# Reading side-chain changes in a minibinder for UPF0102 protein CLSA_c14050

The binder covers a surface of UPF0102 protein CLSA_c14050, from Eubacteriales, where a helix lies beside an exposed strand edge. The strand offers backbone hydrogen bonds, and both elements present nonpolar side chains bordered by lysines.

Target sequence: MKNLNKEVGSYCEKIARTYLKKNDYNILECNFKNFLGEIDIICQKDGLIIIIEVKGRYNYDYGLPQESVNLSKQKSIIKVASSYITYNKIVNTNFRFDVIEIYLNNKNNLFKINHIKDAFRL

Starting binder sequence: GPTTDSIELNPEQLADYMIEANKYDDPREILAELERALAKLEKSEGGDGATKMLISVVEFLIEKLKAAQ

Backbone model:
Amino acid sequence: MKNLNKEVGSYCEKIARTYLKKNDYNILECNFKNFLGEIDIICQKDGLIIIIEVKGRYNYDYGLPQESVNLSKQKSIIKVASSYITYNKIVNTNFRFDVIEIYLNNKNNLFKINHIKDAFRL
Amino acid sequence: GPTTDSIELNPEQLADYMIEANKYDDPREILAELERALAKLEKSEGGDGATKMLISVVEFLIEKLKAAQ
């Protein structure tokens, strides 16, 4: 039918990228993929490596409970992140897993970015 | 536990975020991609509020890029 979710996801990732840059994050990778899966954004701030999952939200005010990053997806992200760390020989560095939600439902002619820090852990 | 930072953007600020994200690309290629994306969004079966507002943001972004040409 339509690739609307893919189109919206691409816009949300671009918005998240600008948000991170404006908040002094150093973007290391975008759309990192390997045989274990993919990560939307890998960035760094203050010596901390931060793994970002970006989610677009349509139904801010009327939707069913917003779908969080489920446990299967969290495990996949952790596996991909671990392989990235090992391959790049990153040692003695703290890591954090964040979610950035982009709300596209224009409530009062406003769009919202939620940056959920430390959204899940190993 | 998790902490959350939130910001709100009006449509012009959102368009500025998109322009910043694409500043290293050829503006003419960006414009062509946006016009194709707009056509897909307008043909969307959903017709919900989020789709309509995204259409407005994409239309505004197209206008800003054309004016900068």

Every structure and every effect on binding described here is computed, not measured.

The binder has 69 residues, arranged as one strand and three helices. Its strand pairs with target Phe111, Ile113, His115 and Lys117. Its first helix lies against the target helix from Tyr11 to Lys22, and the other two reach target residues including Glu7, Val8 and Phe111. Each mutant is made from the parent sequence, meaning the best design so far, and is compared with it. Changes carry forward only when they improve the prediction.

## Ile7 to Gln

Binder Ile7, in the strand, rests against target Tyr19 and Ile113 and pairs with the Ile113 backbone. With Gln here, the binder is predicted to be on par with the parent sequence.

Gln keeps the backbone hydrogen bond and loses the side-chain packing, which suggests that Ile's packing adds little in this setting.

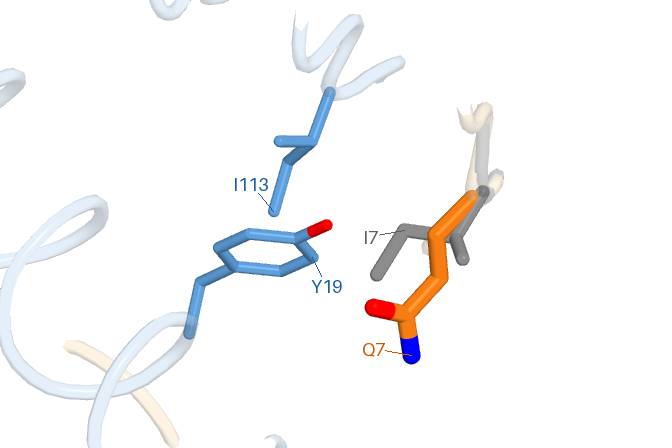
Binder Ile7 to Gln, with the old side chain in gray, the new one in orange, and target Tyr19 and Ile113 in blue. Each close-up shows one of several predicted models, with close polar atoms joined by dashes; some don't hold up in repeat predictions, and the text doesn't count them.

## Thr4 to Gln

Binder Thr4, earlier in the strand, lies against target Asn114. The predicted binding verdict for Thr4 to Gln is steady.

The longer amide hydrogen-bonds to Asn114 and reaches target Ile116. An exposed hydrogen bond competes with water, so its net worth may be small.

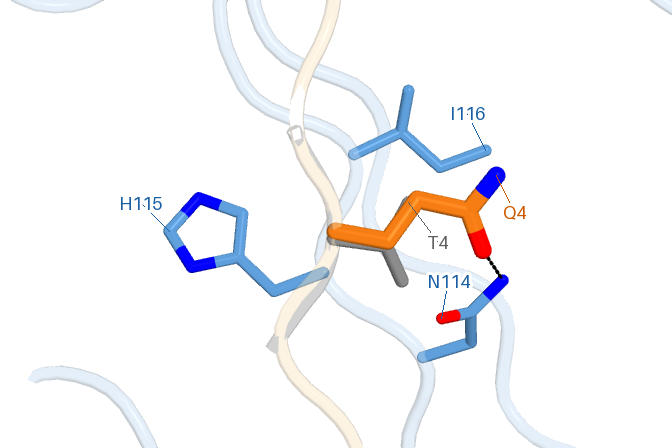
Binder Thr4 to Gln, with target Asn114, His115 and Ile116.

## Tyr17 to Ile

Binder Tyr17, in the first helix, contacts target Thr18, Tyr19, Lys22 and Ile113, with a backbone hydrogen bond to Thr18. There is reason to expect that Tyr17 to Ile makes binding far weaker.

The mutant cannot be placed reliably on the target. A short, branched side chain probably cannot span the target's helix and strand as the aromatic ring does.

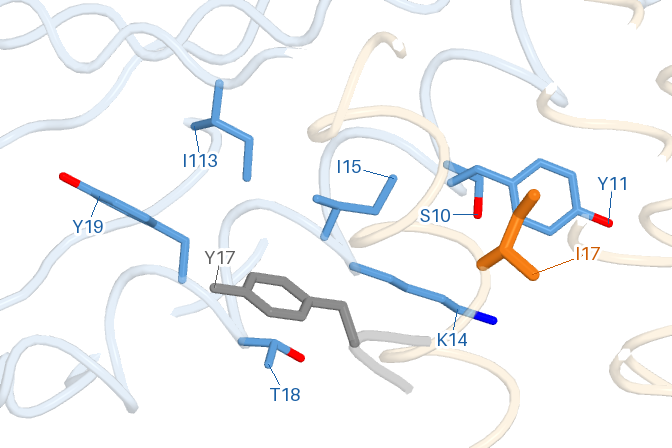
Binder Tyr17 to Ile, laid onto the parent's pose, with target Ser10, Tyr11, Lys14, Ile15, Thr18, Tyr19 and Ile113.

## Ile30 to Asp

Binder Ile30, in the second helix, has no lasting contact with the target. Upon its change to Asp, the complex is predicted to form about as readily.

Asp only grazes target Lys14. Opposite charges this loosely associated seem to offer no net gain.

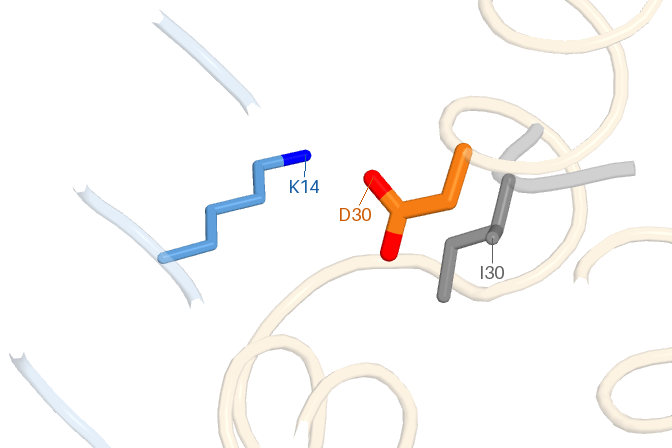
Binder Ile30 to Asp, with target Lys14.

## Ile7 to Leu

Binder Ile7 still sits against target Tyr19 and Ile113. With Leu in its place, the mutant is predicted to be a far better binder, and it becomes the parent sequence.

Leu keeps the backbone bond and packing with Ile113 but not the Tyr19 contact. Elsewhere, binder Glu8 meets target Lys112, and binder Glu20 forms a salt bridge with target Lys22. Binder Met18 shifts from target Tyr11 and Lys14 to Thr18, which loses its backbone bond with binder Tyr17. Leu branches farther from the backbone than Ile and may let its neighbors settle differently, since its own contacts do not explain the gain.

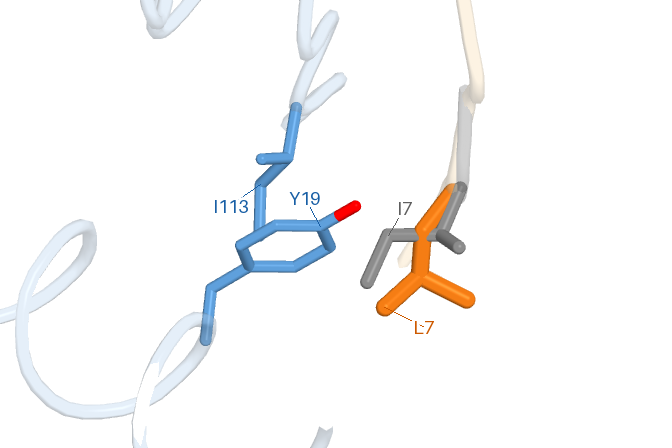
Binder Ile7 to Leu, with target Tyr19 and Ile113.

## Pro11 to Arg

Binder Pro11, near the start of the first helix, nestles against target Asn109 and Phe111. For Pro11 to Arg, the computed verdict is sharply worsened binding.

Arg hardly reaches either residue. Binder Met18 gains contacts along the target helix, but binder Glu8, Ala21 and Asn22 lose theirs with target Lys112, Lys22 and Lys21, respectively. A long, charged side chain may fit this spot poorly and shift the binder.

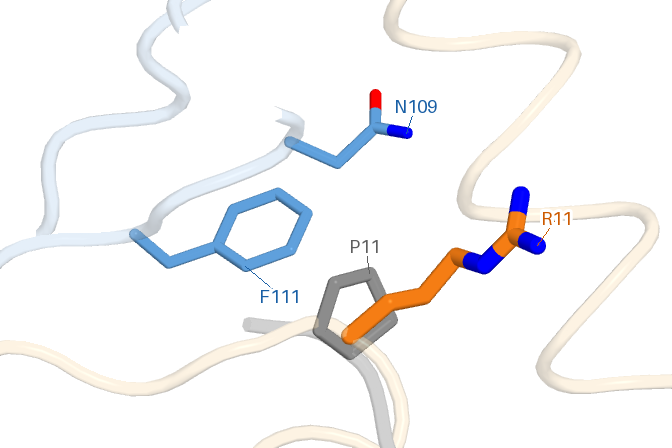
Binder Pro11 to Arg, with target Asn109 and Phe111.

## Leu14 to Lys

Binder Leu14, in the first helix, fits against target Ile15 and Phe111. Leu14 to Lys is expected to make binding much weaker.

No dependable bound arrangement emerges. The likely cause is the cost of burying a charge against two nonpolar side chains.

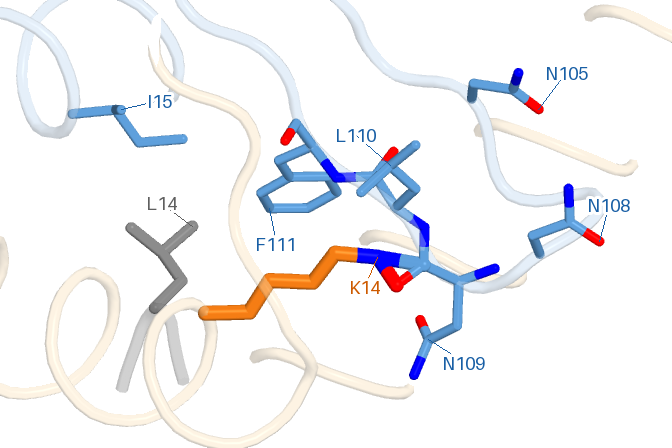
Binder Leu14 to Lys, with target Ile15, Asn105, Asn108, Asn109, Leu110 and Phe111.

## Glu45 to Asp

Binder Glu45 lies in a loop and makes no consistent target contact. Upon its shortening to Asp, the modelled complex forms far less readily.

Asp also stays clear of the target. Binder Glu33 gains a salt bridge to target Lys14 and binder Leu34 meets target Tyr11, while the first helix loses contacts with target Thr18, Lys21 and Lys22. Altered loop geometry could be involved, but the contacts leave the size of the loss unexplained.

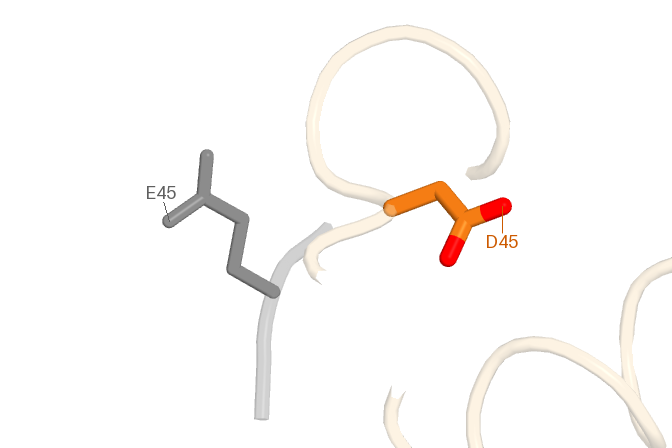
Binder Glu45 to Asp, with the old binder laid onto the new pose and no target residue near enough to draw.

## Lys43 to Pro

Binder Lys43, late in the second helix, has no regular partner on the target. With Pro here, predicted binding is level with that of the parent sequence.

Pro finds no partner either. It often disrupts helices, but may be tolerated this close to the end of one.

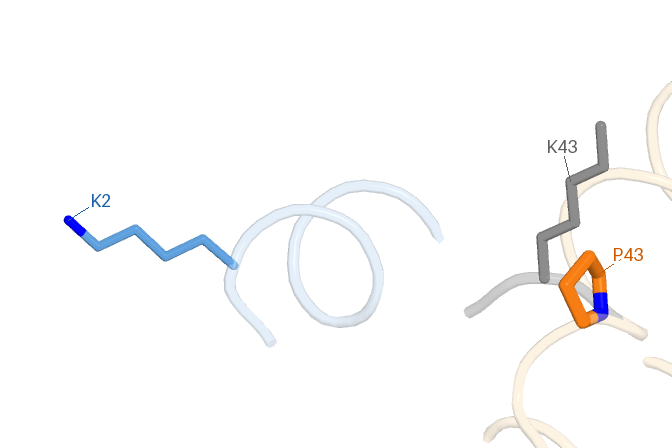
Binder Lys43 to Pro, with target Lys2.

## Leu61 to Ile

Binder Leu61, in the third helix, just brushes target Tyr11. The predicted binding verdict for Leu61 to Ile is improved, and the change joins Leu7 in the parent sequence.

Ile touches Tyr11 just as lightly, but binder Met18 now packs against that ring. The benefit may be indirect, through repacking between the binder's helices.

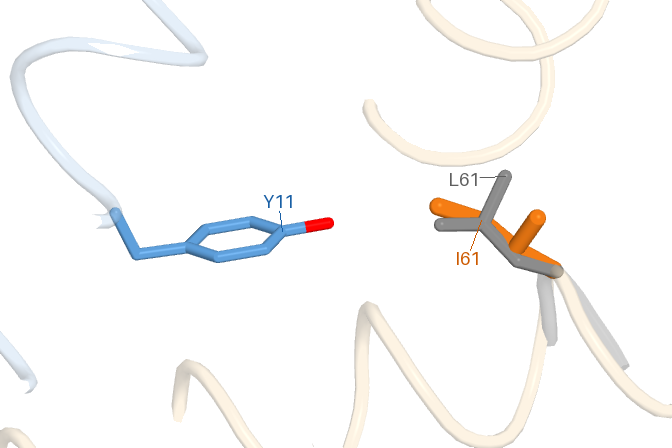
Binder Leu61 to Ile, with target Tyr11.

## Leu34 to Glu and Leu54 to Ile

Binder Leu34, in the second helix, skims target Tyr11, while binder Leu54, in the third, contacts target Val8, Tyr11, Leu104 and Phe111. There is reason to expect that Leu34 to Glu and Leu54 to Ile together make binding stronger. Both carry forward.

Ile54 keeps the same partners. Glu34 lies against Tyr11, hydrogen-bonds to it and forms a salt bridge with target Lys14. Binder Ala37 also meets Tyr11, binder Asp25 pairs with target Lys21, and binder Tyr17 trades packing against target Thr18 for a hydrogen bond to target Asn23. A carboxylate plausibly suits the neighboring hydroxyl and amine, but neither change is tested alone, so the credit belongs to the pair.

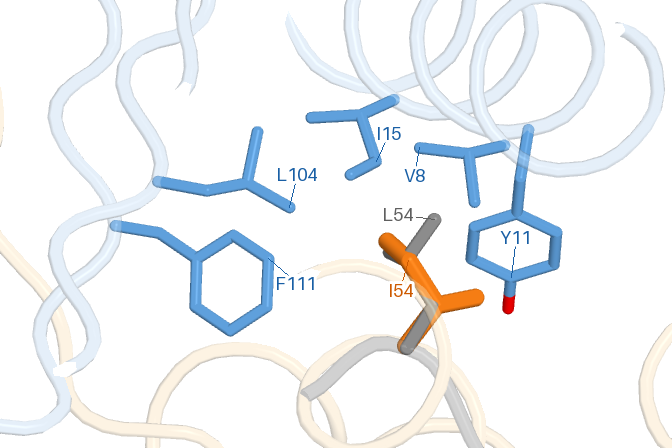
Binder Leu54 to Ile, with target Val8, Tyr11, Ile15, Leu104 and Phe111.

## Thr3 to Trp

Binder Thr3, in the strand, pairs backbone to backbone with target Lys117. Upon Thr3 to Trp, the complex is expected to form about as readily.

Trp keeps that bond and spreads over target Arg96, Lys117 and Asp118. Covering these charged, probably mobile side chains appears to bring little.

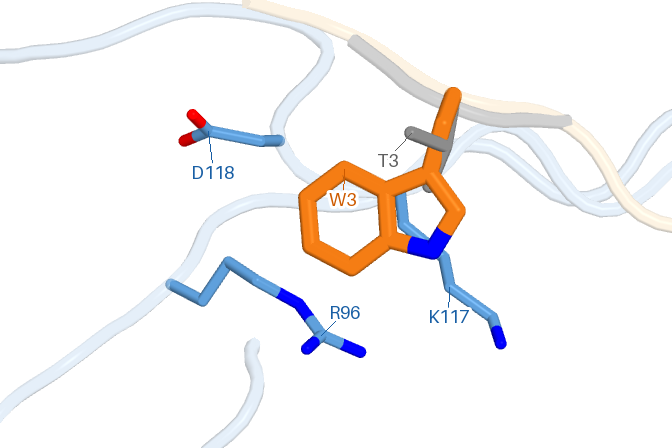
Binder Thr3 to Trp, with target Arg96, Lys117 and Asp118.

## Asn22 to Tyr

Binder Asn22, in the first helix, hydrogen-bonds to target Lys21. With Tyr here, the binder is computed to roughly match the parent sequence.

Tyr loses that bond and only brushes target Lys14 and Thr18. Binder Glu20 gains a salt bridge with target Lys22, and binder Tyr17 exchanges target Asn23 for Thr18. These gains and losses may cancel.

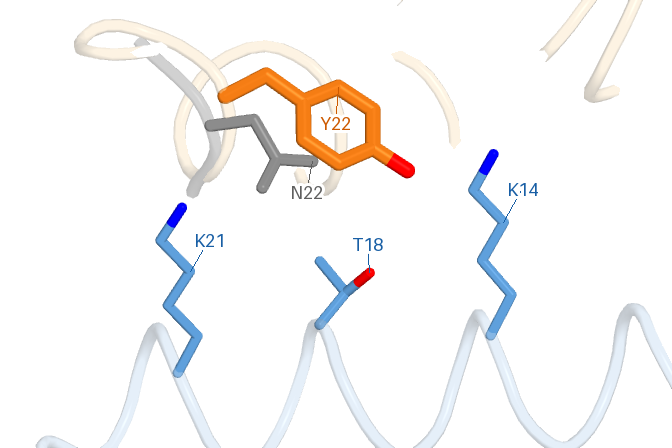
Binder Asn22 to Tyr, with target Lys14, Thr18 and Lys21.

## Leu7 to Ile and Glu34 to His

Binder Leu7 holds target Ile113 through backbone and side chain, and binder Glu34 engages target Tyr11 and Lys14. For Leu7 to Ile with Glu34 to His, predicted binding holds steady.

Ile7 keeps the Ile113 contacts. His34 retains the packing and hydrogen bond with Tyr11 but not the salt bridge. Binder Tyr17 loses target Asn23, and binder Ala37 loses Tyr11. Given Leu7's large earlier advantage, either His34 compensates or that advantage depends on the surrounding sequence. The parent keeps Leu7 and Glu34.

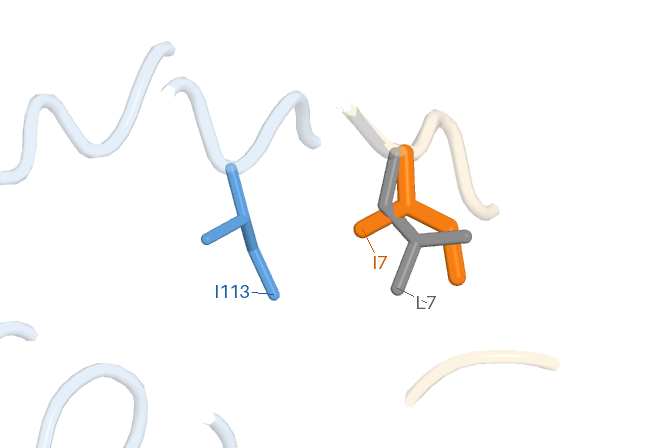
Binder Leu7 to Ile, with target Ile113.

## Pro11 to Ile

Binder Pro11 still contacts target Asn109 and Phe111. Pro11 to Ile is expected to make binding neither stronger nor weaker.

Ile packs against Asn109 alone. Binder Leu41 gains target Val8, and binder Tyr17 moves from target Asn23 to Thr18. Since losing the proline ring and its Phe111 contact is tolerable here, Arg's penalty more likely reflects its length or charge.

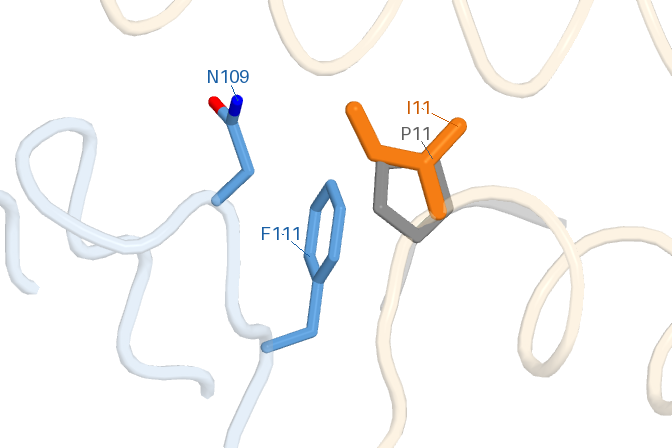
Binder Pro11 to Ile, with target Asn109 and Phe111.

## Glu8 to Ser and Leu41 to Ile

Binder Glu8, in the strand, lies along target Leu110 and Lys112, and binder Leu41, in the second helix, meets target Glu7. Upon Glu8 to Ser and Leu41 to Ile, the modelled complex forms about as readily.

Ser8 makes only glancing contact with target Phe111 and Lys112, as does Ile41 with target Glu7 and Tyr11. The original packing may be dispensable, although the pair could conceal opposing effects.

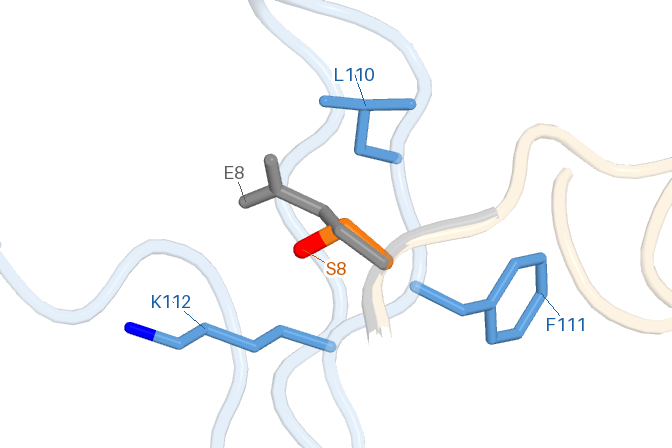
Binder Glu8 to Ser, with target Leu110, Phe111 and Lys112.

## Val58 to Tyr

Binder Val58, in the third helix, leans on target Tyr11. With Tyr here, the binder is predicted to be on par with the parent sequence.

The new ring keeps the same partner. Binder Tyr17 swaps target Asn23 for Thr18, while binder Met18 and Asp25 lose target Lys14 and Lys21, respectively. The extra bulk seems to be accommodated without benefit.

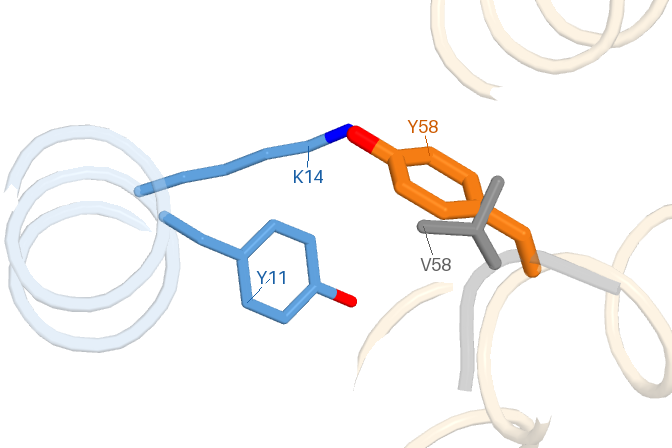
Binder Val58 to Tyr, with target Tyr11 and Lys14.

## Thr4 to Ile

In this parent sequence, binder Thr4 only skirts target Asn114, His115 and Ile116. The computed binding verdict for Thr4 to Ile is steady.

Ile settles against Ile116. As with Gln, added contact leaves the prediction about the same, suggesting that this side chain is peripheral.

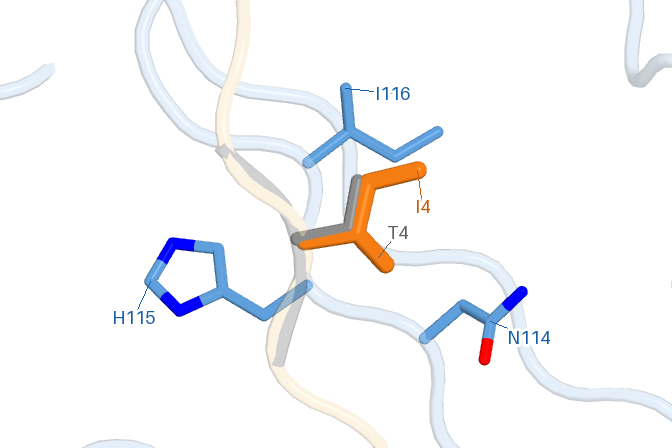
Binder Thr4 to Ile, with target Asn114, His115 and Ile116.

## The resulting design and what the target wants

The best design carries Ile7 to Leu, Leu34 to Glu, Leu54 to Ile and Leu61 to Ile. It is predicted to bind far better than the starting binder, and its interface is modelled with confidence.

Final binder sequence: GPTTDSLELNPEQLADYMIEANKYDDPREILAEEERALAKLEKSEGGDGATKMIISVVEFIIEKLKAAQ

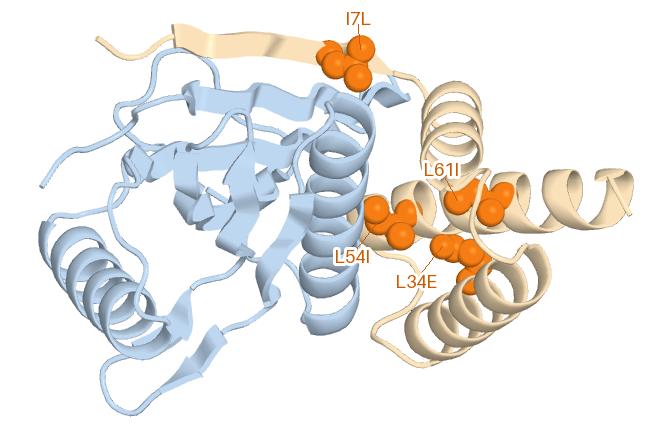
The whole final complex, with the target in pale blue, the binder in pale orange and the side chains that differ from the start as orange spheres.

The predictions favor a binder strand whose residues 3, 5, 7 and 9 pair with the backbone of target Lys117, His115, Ile113 and Phe111. Leu is favored at binder position 7, though perhaps not in every background, and larger side chains at 3 and 4 add little. In the first helix, the predictions favor nonpolar Leu14 against target Ile15 and Phe111, aromatic Tyr17 against target Tyr19 and Lys22, and an uncharged residue such as Pro or Ile at 11.

Around target Tyr11, the favored design places nonpolar binder Met18, Ile54 and Val58, with Ile61 at the fringe. Binder position 34 supplies a hydrogen bond to that tyrosine, and Glu there also reaches target Lys14, although its benefit is seen only together with Ile54.

The predictions argue against Arg at binder position 11, Lys at 14 and a short branched replacement for the ring at 17. They also disfavor shortening binder Glu45 to Asp, even though that loop residue has no lasting contact with the target.